Student: A methionine sits among lysines, isoleucines and prolines at the binding site of this thioredoxin from Wallemia mellicola.

The target sequence is: MTEIVHVKDLEQFKTLVGSSKPTIVKAEAEWCGPCKMIAPIVKKLADATPQVQFISFDVDEASDIAEALSIRSMPTFFLYKSGEKIDQFSGATPPQVQAFVKKAAELVQ

The starting minibinder is: SLRELIEDALYAMMLAMEEAKDAEELNAFYRLWREFFRAYEAGESDERILSILEEMRRRAGSPEARRYAEEAIEKFRRYVALKRALNQ

This is the structural model for those sequences.
């Protein structure tokens, strides 16, 4: 379960974040340089953290998701568990992303 | 794979950032990390990209940060060797 699921559908998004498994969500866009820059780090963290679900969506492809989450900057990361948003942050600094993933992993115990 | 070796190098550079001795070194490492990515994406020469990693190693103020910078260099050198082998 190390793949990052690319979501285009709000109903699929709702289903995935409803999981009891902690879920990291990355909001991104093709025009977003920092989104591209951090993507390899997110991929490696996902591979290293199979107990956490990773999903992503493109704000231009999934504007309904972007609107539902009030996306104002890219990338933005959200942490969900059992349908509840636990935390979020905007930024592409590798240590901040790693800390966010560690926080998600701690929810698993 | 060639792509995985680059991703490993980027990851090692992140680990070096975590071991930066102070905020100044952290900021320098972050700029070098971005420069590495941009240079790779732009198809800049292997020598240019290696020099970015060497600068990170040179600037490292802790043994841990230096070790991770050296890991990034190792991954990139393996990338270069593999790339050359595949072009033969």
């Amino acid at each position: 379960m190390t793949e990052i699921v690319h979501v285009k559908d709000l109903e699929q998004f709702k289903t995935l974040v409803g999981s009891s498994k902690p879920t990291i969500v990355k909001a991104e866009a093709e025009w977003c340089g920092p989104c591209k820059m951090i993507a390899p780090i997110v991929k490696k963290l996902a591979d290293a953290t199979p107990q956490v679900q990773f999903i992503s969506f493109d704000v231009d492809e999934a504007s309904d998701i972007a609107e539902a989450l009030s996306i104002r900057s890219m990338p933005t990361f959200f942490l969900y568990k059992s349908g509840e948003k636990i935390d979020q942050f905007s930024g592409a600094t590798p240590p901040q992303v790693q800390a966010f993933v560690k926080k998600a992993a701690e929810l698993v115990q | 794979s060639l792509r995985e070796l680059i991703e490993d190098a980027l990851y090692a550079m992140m680990l070096a950032m975590e071991e930066a001795k102070d905020a100044e070194e952290l900021n320098a490492f972050y700029r070098l990390w971005r420069e590495f990515f941009r240079a790779y994406e732009a198809g800049e020469s292997d020598e240019r990209i290696l020099s970015i990693l060497e600068e990170m190693r040179r600037r490292a103020g802790s043994p841990e940060a230096r070790r991770y910078a050296e890991e990034a260099i190792e991954k990139f050198r393996r990338y270069v060797a593999l790339k050359r082998a595949l072009n033969q």

How do they meet?

Tutor: That methionine, target Met37, faces the binder's second helix. The first helix runs past target Pro40, Lys44 and Gln98, and both reach target Pro94. All structures and outcomes here are computed, with no binding measurements behind them.

Student: Is E18D worth synthesizing for tighter binding?

Tutor: Probably not; predicted binding is about the same. Glu18, in the binder's first helix, rests against target Pro95 and hydrogen-bonds to Gln98. The shorter aspartate keeps the bond but loses the proline, and binder Glu7 slips off target Lys44. The parent sequence, our best so far, stays.

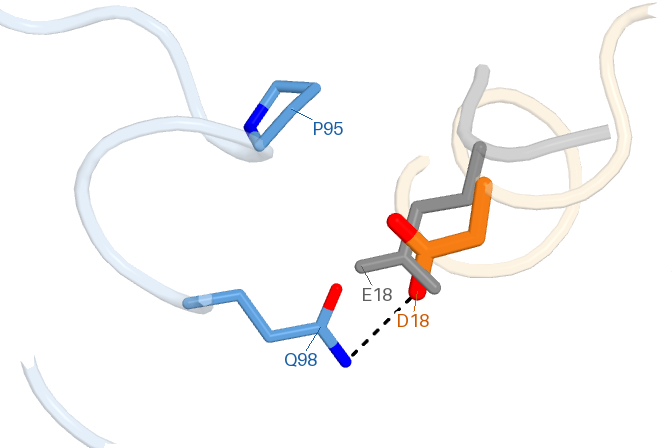
E18D is shown beside target Pro95 and Gln98, with the old side chain gray, the new one orange and target residues blue. Each close-up shows one of several predicted models, with close polar atoms joined by dashes; the text goes by what most predictions agree on, which may be fewer bonds.

Student: Would M14R strengthen or weaken the binder's hold on the target?

Tutor: It is predicted to weaken it. Binder Met14, in the first helix, nestles against target Ile41, Pro94 and Gln98. Arginine yields no reliable pose, plausibly because its charge suits this largely nonpolar patch poorly.

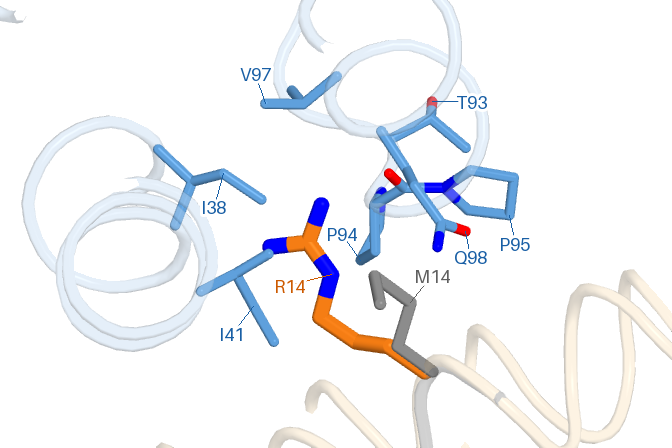
M14R is overlaid on the parent's pose, near target Ile41, Pro94 and Gln98.

Student: Quick check on E18L: gain, loss or wash?

Tutor: A large predicted gain. Leucine gives up the hydrogen bond and lies against both target Pro95 and Gln98, suggesting that nonpolar coverage is worth more here. E18L enters the parent sequence.

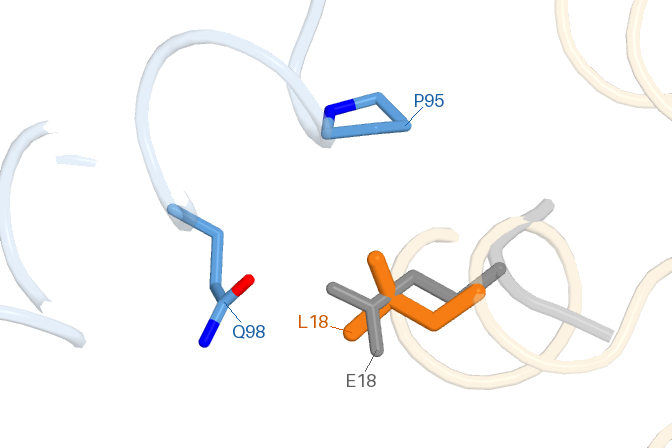
E18L is shown with target Pro95 and Gln98.

Student: I only have budget for improvements. Does L10Y qualify?

Tutor: It doesn't; predicted binding falls sharply. Leu10, in the binder's first helix, touches target Pro40. With tyrosine the binder cannot be placed confidently, so the larger ring may be hard to accommodate in this parent sequence.

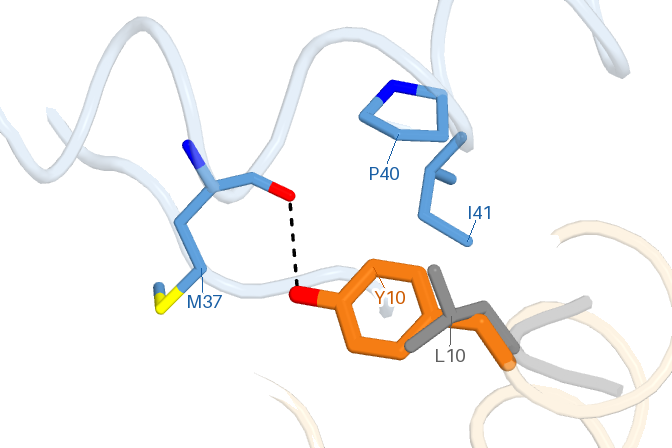
L10Y is shown with target Met37, Pro40 and Ile41.

Student: What does L10V+F37L do to affinity?

Tutor: It greatly reduces predicted affinity. Binder Leu10 covers target Pro40, while Phe37, on the binder's second helix, lies against target Lys36 and Met37. Smaller side chains may fall short of these partners, but the pose is uncertain and neither change can be blamed alone.

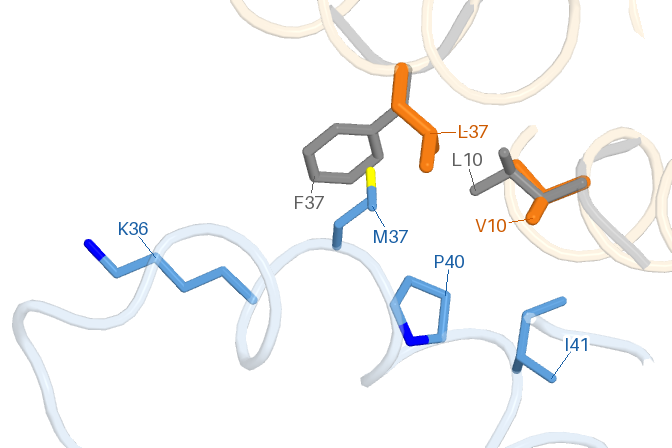
L10V+F37L is overlaid on the parent's pose, near target Lys36, Met37, Pro40 and Ile41.

Student: Where does D8E stand relative to the parent sequence?

Tutor: Far behind in predicted binding. Asp8, in the binder's first helix, forms a salt bridge with target Lys44. Glutamate keeps the charge yet gives no dependable pose, which suggests that length matters.

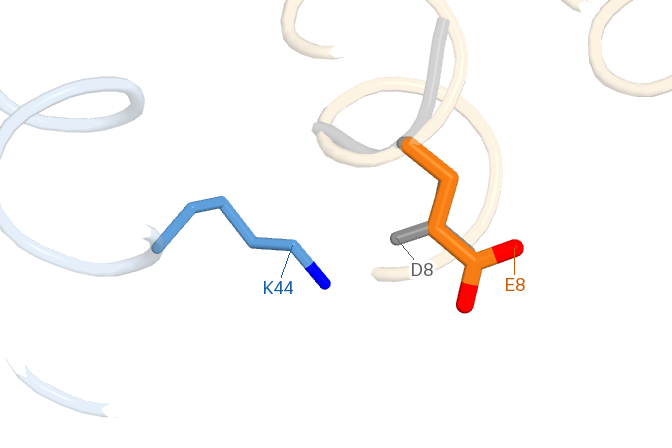
D8E is overlaid on the parent's pose, beside target Lys44.

Student: Is F37W worth making?

Tutor: No, it is expected to bind far worse. The binder's phenylalanine fits against target Lys36 and Met37, where the bulkier tryptophan may lack room. Without a settled pose, that remains a guess.

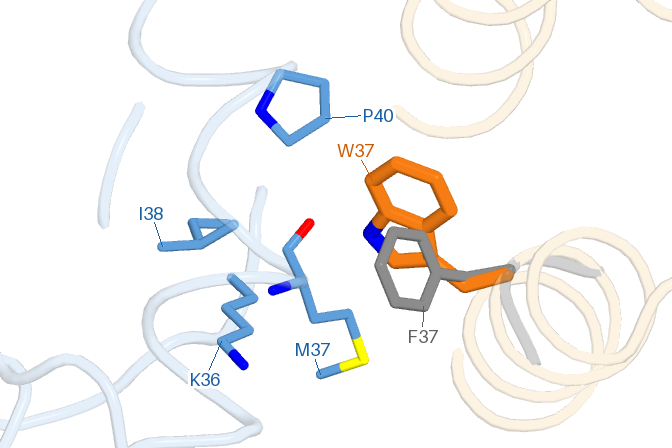
F37W is overlaid on the parent's pose, near target Lys36, Met37, Ile38 and Pro40.

Student: Would Y11Q help or hurt?

Tutor: It hurts predicted binding badly. Tyr11, in the binder's first helix, leans on target Lys44 and Leu45. Glutamine leaves the placement unclear, and probably cannot replace a broad ring against those hydrocarbon surfaces.

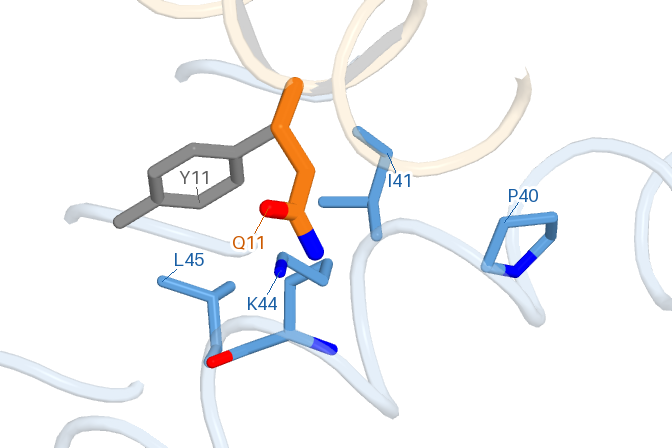
Y11Q is overlaid on the parent's pose, near target Pro40, Ile41, Lys44 and Leu45.

Student: E4V+L18V: gain, loss or wash?

Tutor: A large predicted loss, with no trustworthy pose. In the binder's first helix, Glu4 has no lasting target contact, whereas Leu18 covers target Pro95 and Gln98. Valine is shorter than leucine and less suited to helices, but either change could be responsible.

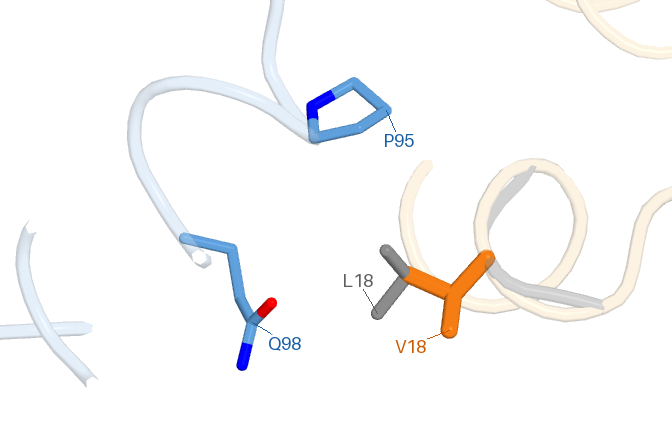
L18V is overlaid on the parent's pose, beside target Pro95 and Gln98.

Student: Does W33G earn a place in my budget?

Tutor: No; computed binding drops steeply. Trp33, in the binder's second helix, spans target Met37, Ile38, Ile41 and Pro94. Glycine removes that side chain and may loosen the helix, and no clear pose emerges.

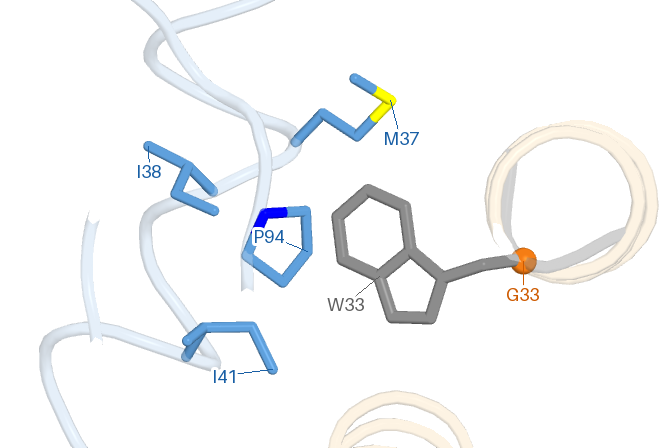
W33G is overlaid on the parent's pose, near target Met37, Ile38, Ile41 and Pro94.

Student: What does W33Y do to affinity?

Tutor: It raises predicted affinity. Tyrosine loses target Ile38 but keeps Met37, Ile41 and Pro94, and hydrogen-bonds to the Met37 backbone. Binder Tyr30 now touches that methionine too. A ring with a well-placed hydroxyl seems to suit this spot, and W33Y is carried forward.

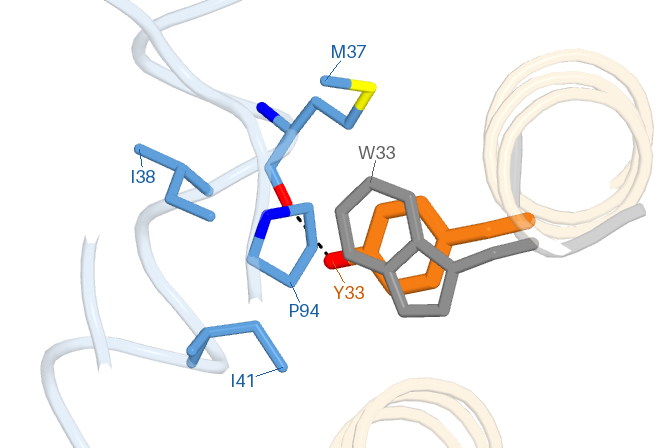
W33Y is shown with target Met37, Ile38, Ile41 and Pro94.

Student: Where does E19K+Y30F stand against that design?

Tutor: Ahead in the predictions, so both join the parent sequence. Phe30, on the binder's second helix, meets target Met37, Thr93 and Pro94 as tyrosine does. Position 19, on the first, has no consistent target contact either way, and binder Glu7 leaves target Pro40. The contacts don't explain the gain or show which change provides it.

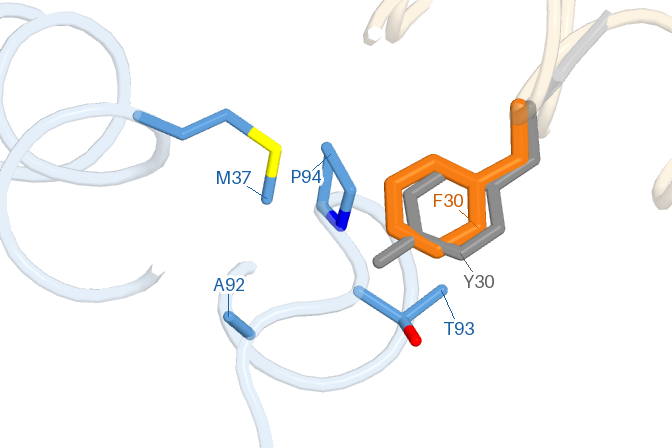
Y30F is shown with target Met37, Ala92, Thr93 and Pro94.

Student: Is D8K worth synthesizing?

Tutor: No, it is predicted to bind far worse, with no stable placement. It swaps the salt bridge partner of target Lys44 for another positive charge, which likely repels it.

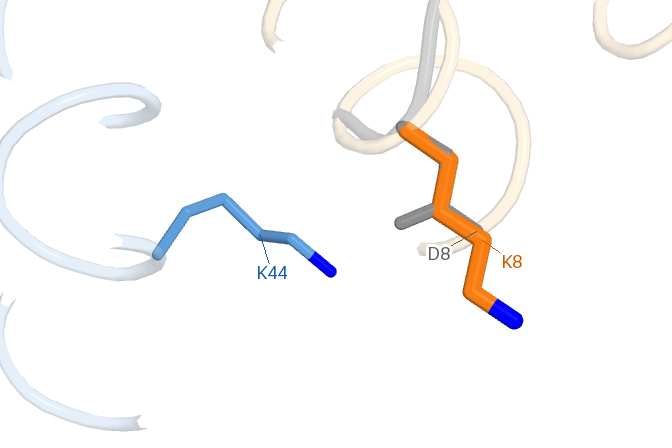
D8K is overlaid on the parent's pose, beside target Lys44.

Student: Would F30L+Y33W tighten or loosen the binder's grip?

Tutor: It loosens it greatly, as modelled. Binder Leu30 keeps target Thr93 but loses Met37 and Pro94. Binder Trp33 regains target Ile38 but loses Ile41 and the backbone hydrogen bond. Tryptophan already trails tyrosine here, though this pairing cannot tell us each change's share.

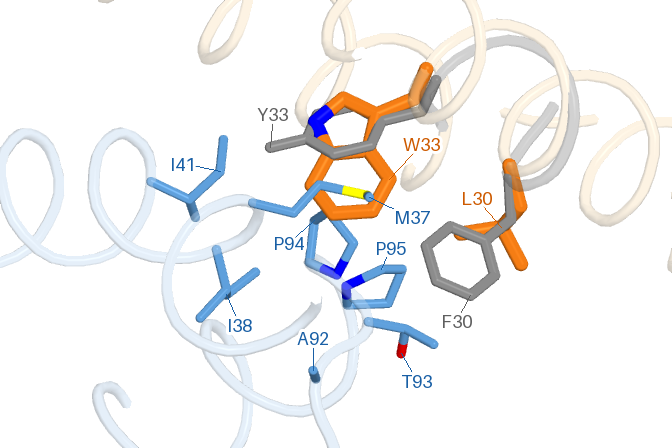
F30L+Y33W is shown with target Met37, Ile38, Ile41, Thr93 and Pro94.

Student: M17V: gain, loss or wash?

Tutor: A heavy predicted loss. Met17, in the binder's first helix, reaches target Pro94 and Pro95. Short, branched valine probably cannot, although its pose is too uncertain to say.

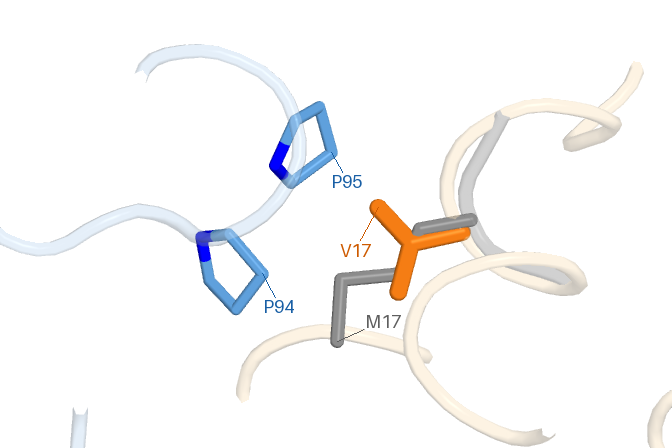
M17V is overlaid on the parent's pose, beside target Pro94 and Pro95.

Student: Does L10Y qualify for my budget on the current parent sequence?

Tutor: It qualifies; predicted binding goes up, and the change is kept. Tyrosine rests on target Pro40 as leucine does, while binder Glu7 loses its packing and salt bridge with target Lys43, so the contacts offer no clear reason. The same change fares very poorly before W33Y and E19K+Y30F. Perhaps the smaller ring at binder position 33 makes room, but no design isolates that.

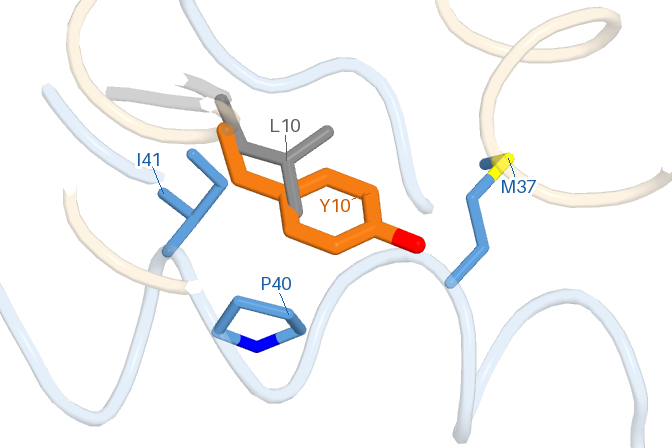
L10Y is shown beside target Met37, Pro40 and Ile41.

Student: Which design is best overall?

Tutor: The one carrying L10Y+E18L+E19K+Y30F+W33Y. It has a confidently modelled interface and is predicted to bind far better than the start.

Its sequence is: SLRELIEDAYYAMMLAMLKAKDAEELNAFFRLYREFFRAYEAGESDERILSILEEMRRRAGSPEARRYAEEAIEKFRRYVALKRALNQ

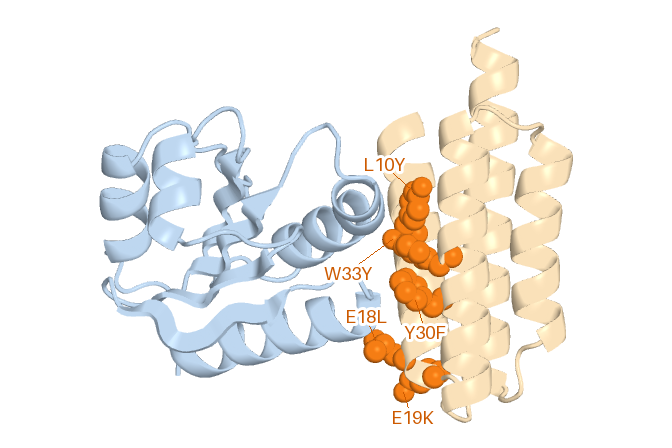
The final complex is shown with the target pale blue, the binder pale orange and side chains that differ from the start as orange spheres.

Student: So what does this target want from a binder?

Tutor: The predictions favor broad nonpolar coverage with well-placed polar groups. On the binder's first helix, that means Asp8 for target Lys44, Tyr11 over target Lys44 and Leu45, and binder Met14, Met17 and Leu18 around target Pro94, Pro95 and Gln98. Binder position 10 covers target Pro40, preferring leucine or tyrosine depending on the rest of the sequence.

On the second helix, they favor aromatic rings around target Met37: binder Phe30, Phe37 and Tyr33, the last bonding to its backbone.

They disfavor glutamate or lysine at binder position 8, glutamine at 11, arginine at 14, valine at 17, glycine at 33 and tryptophan at 37. Smaller side chains at 10, 18, 30 and 37 also look risky, though that evidence comes from paired changes.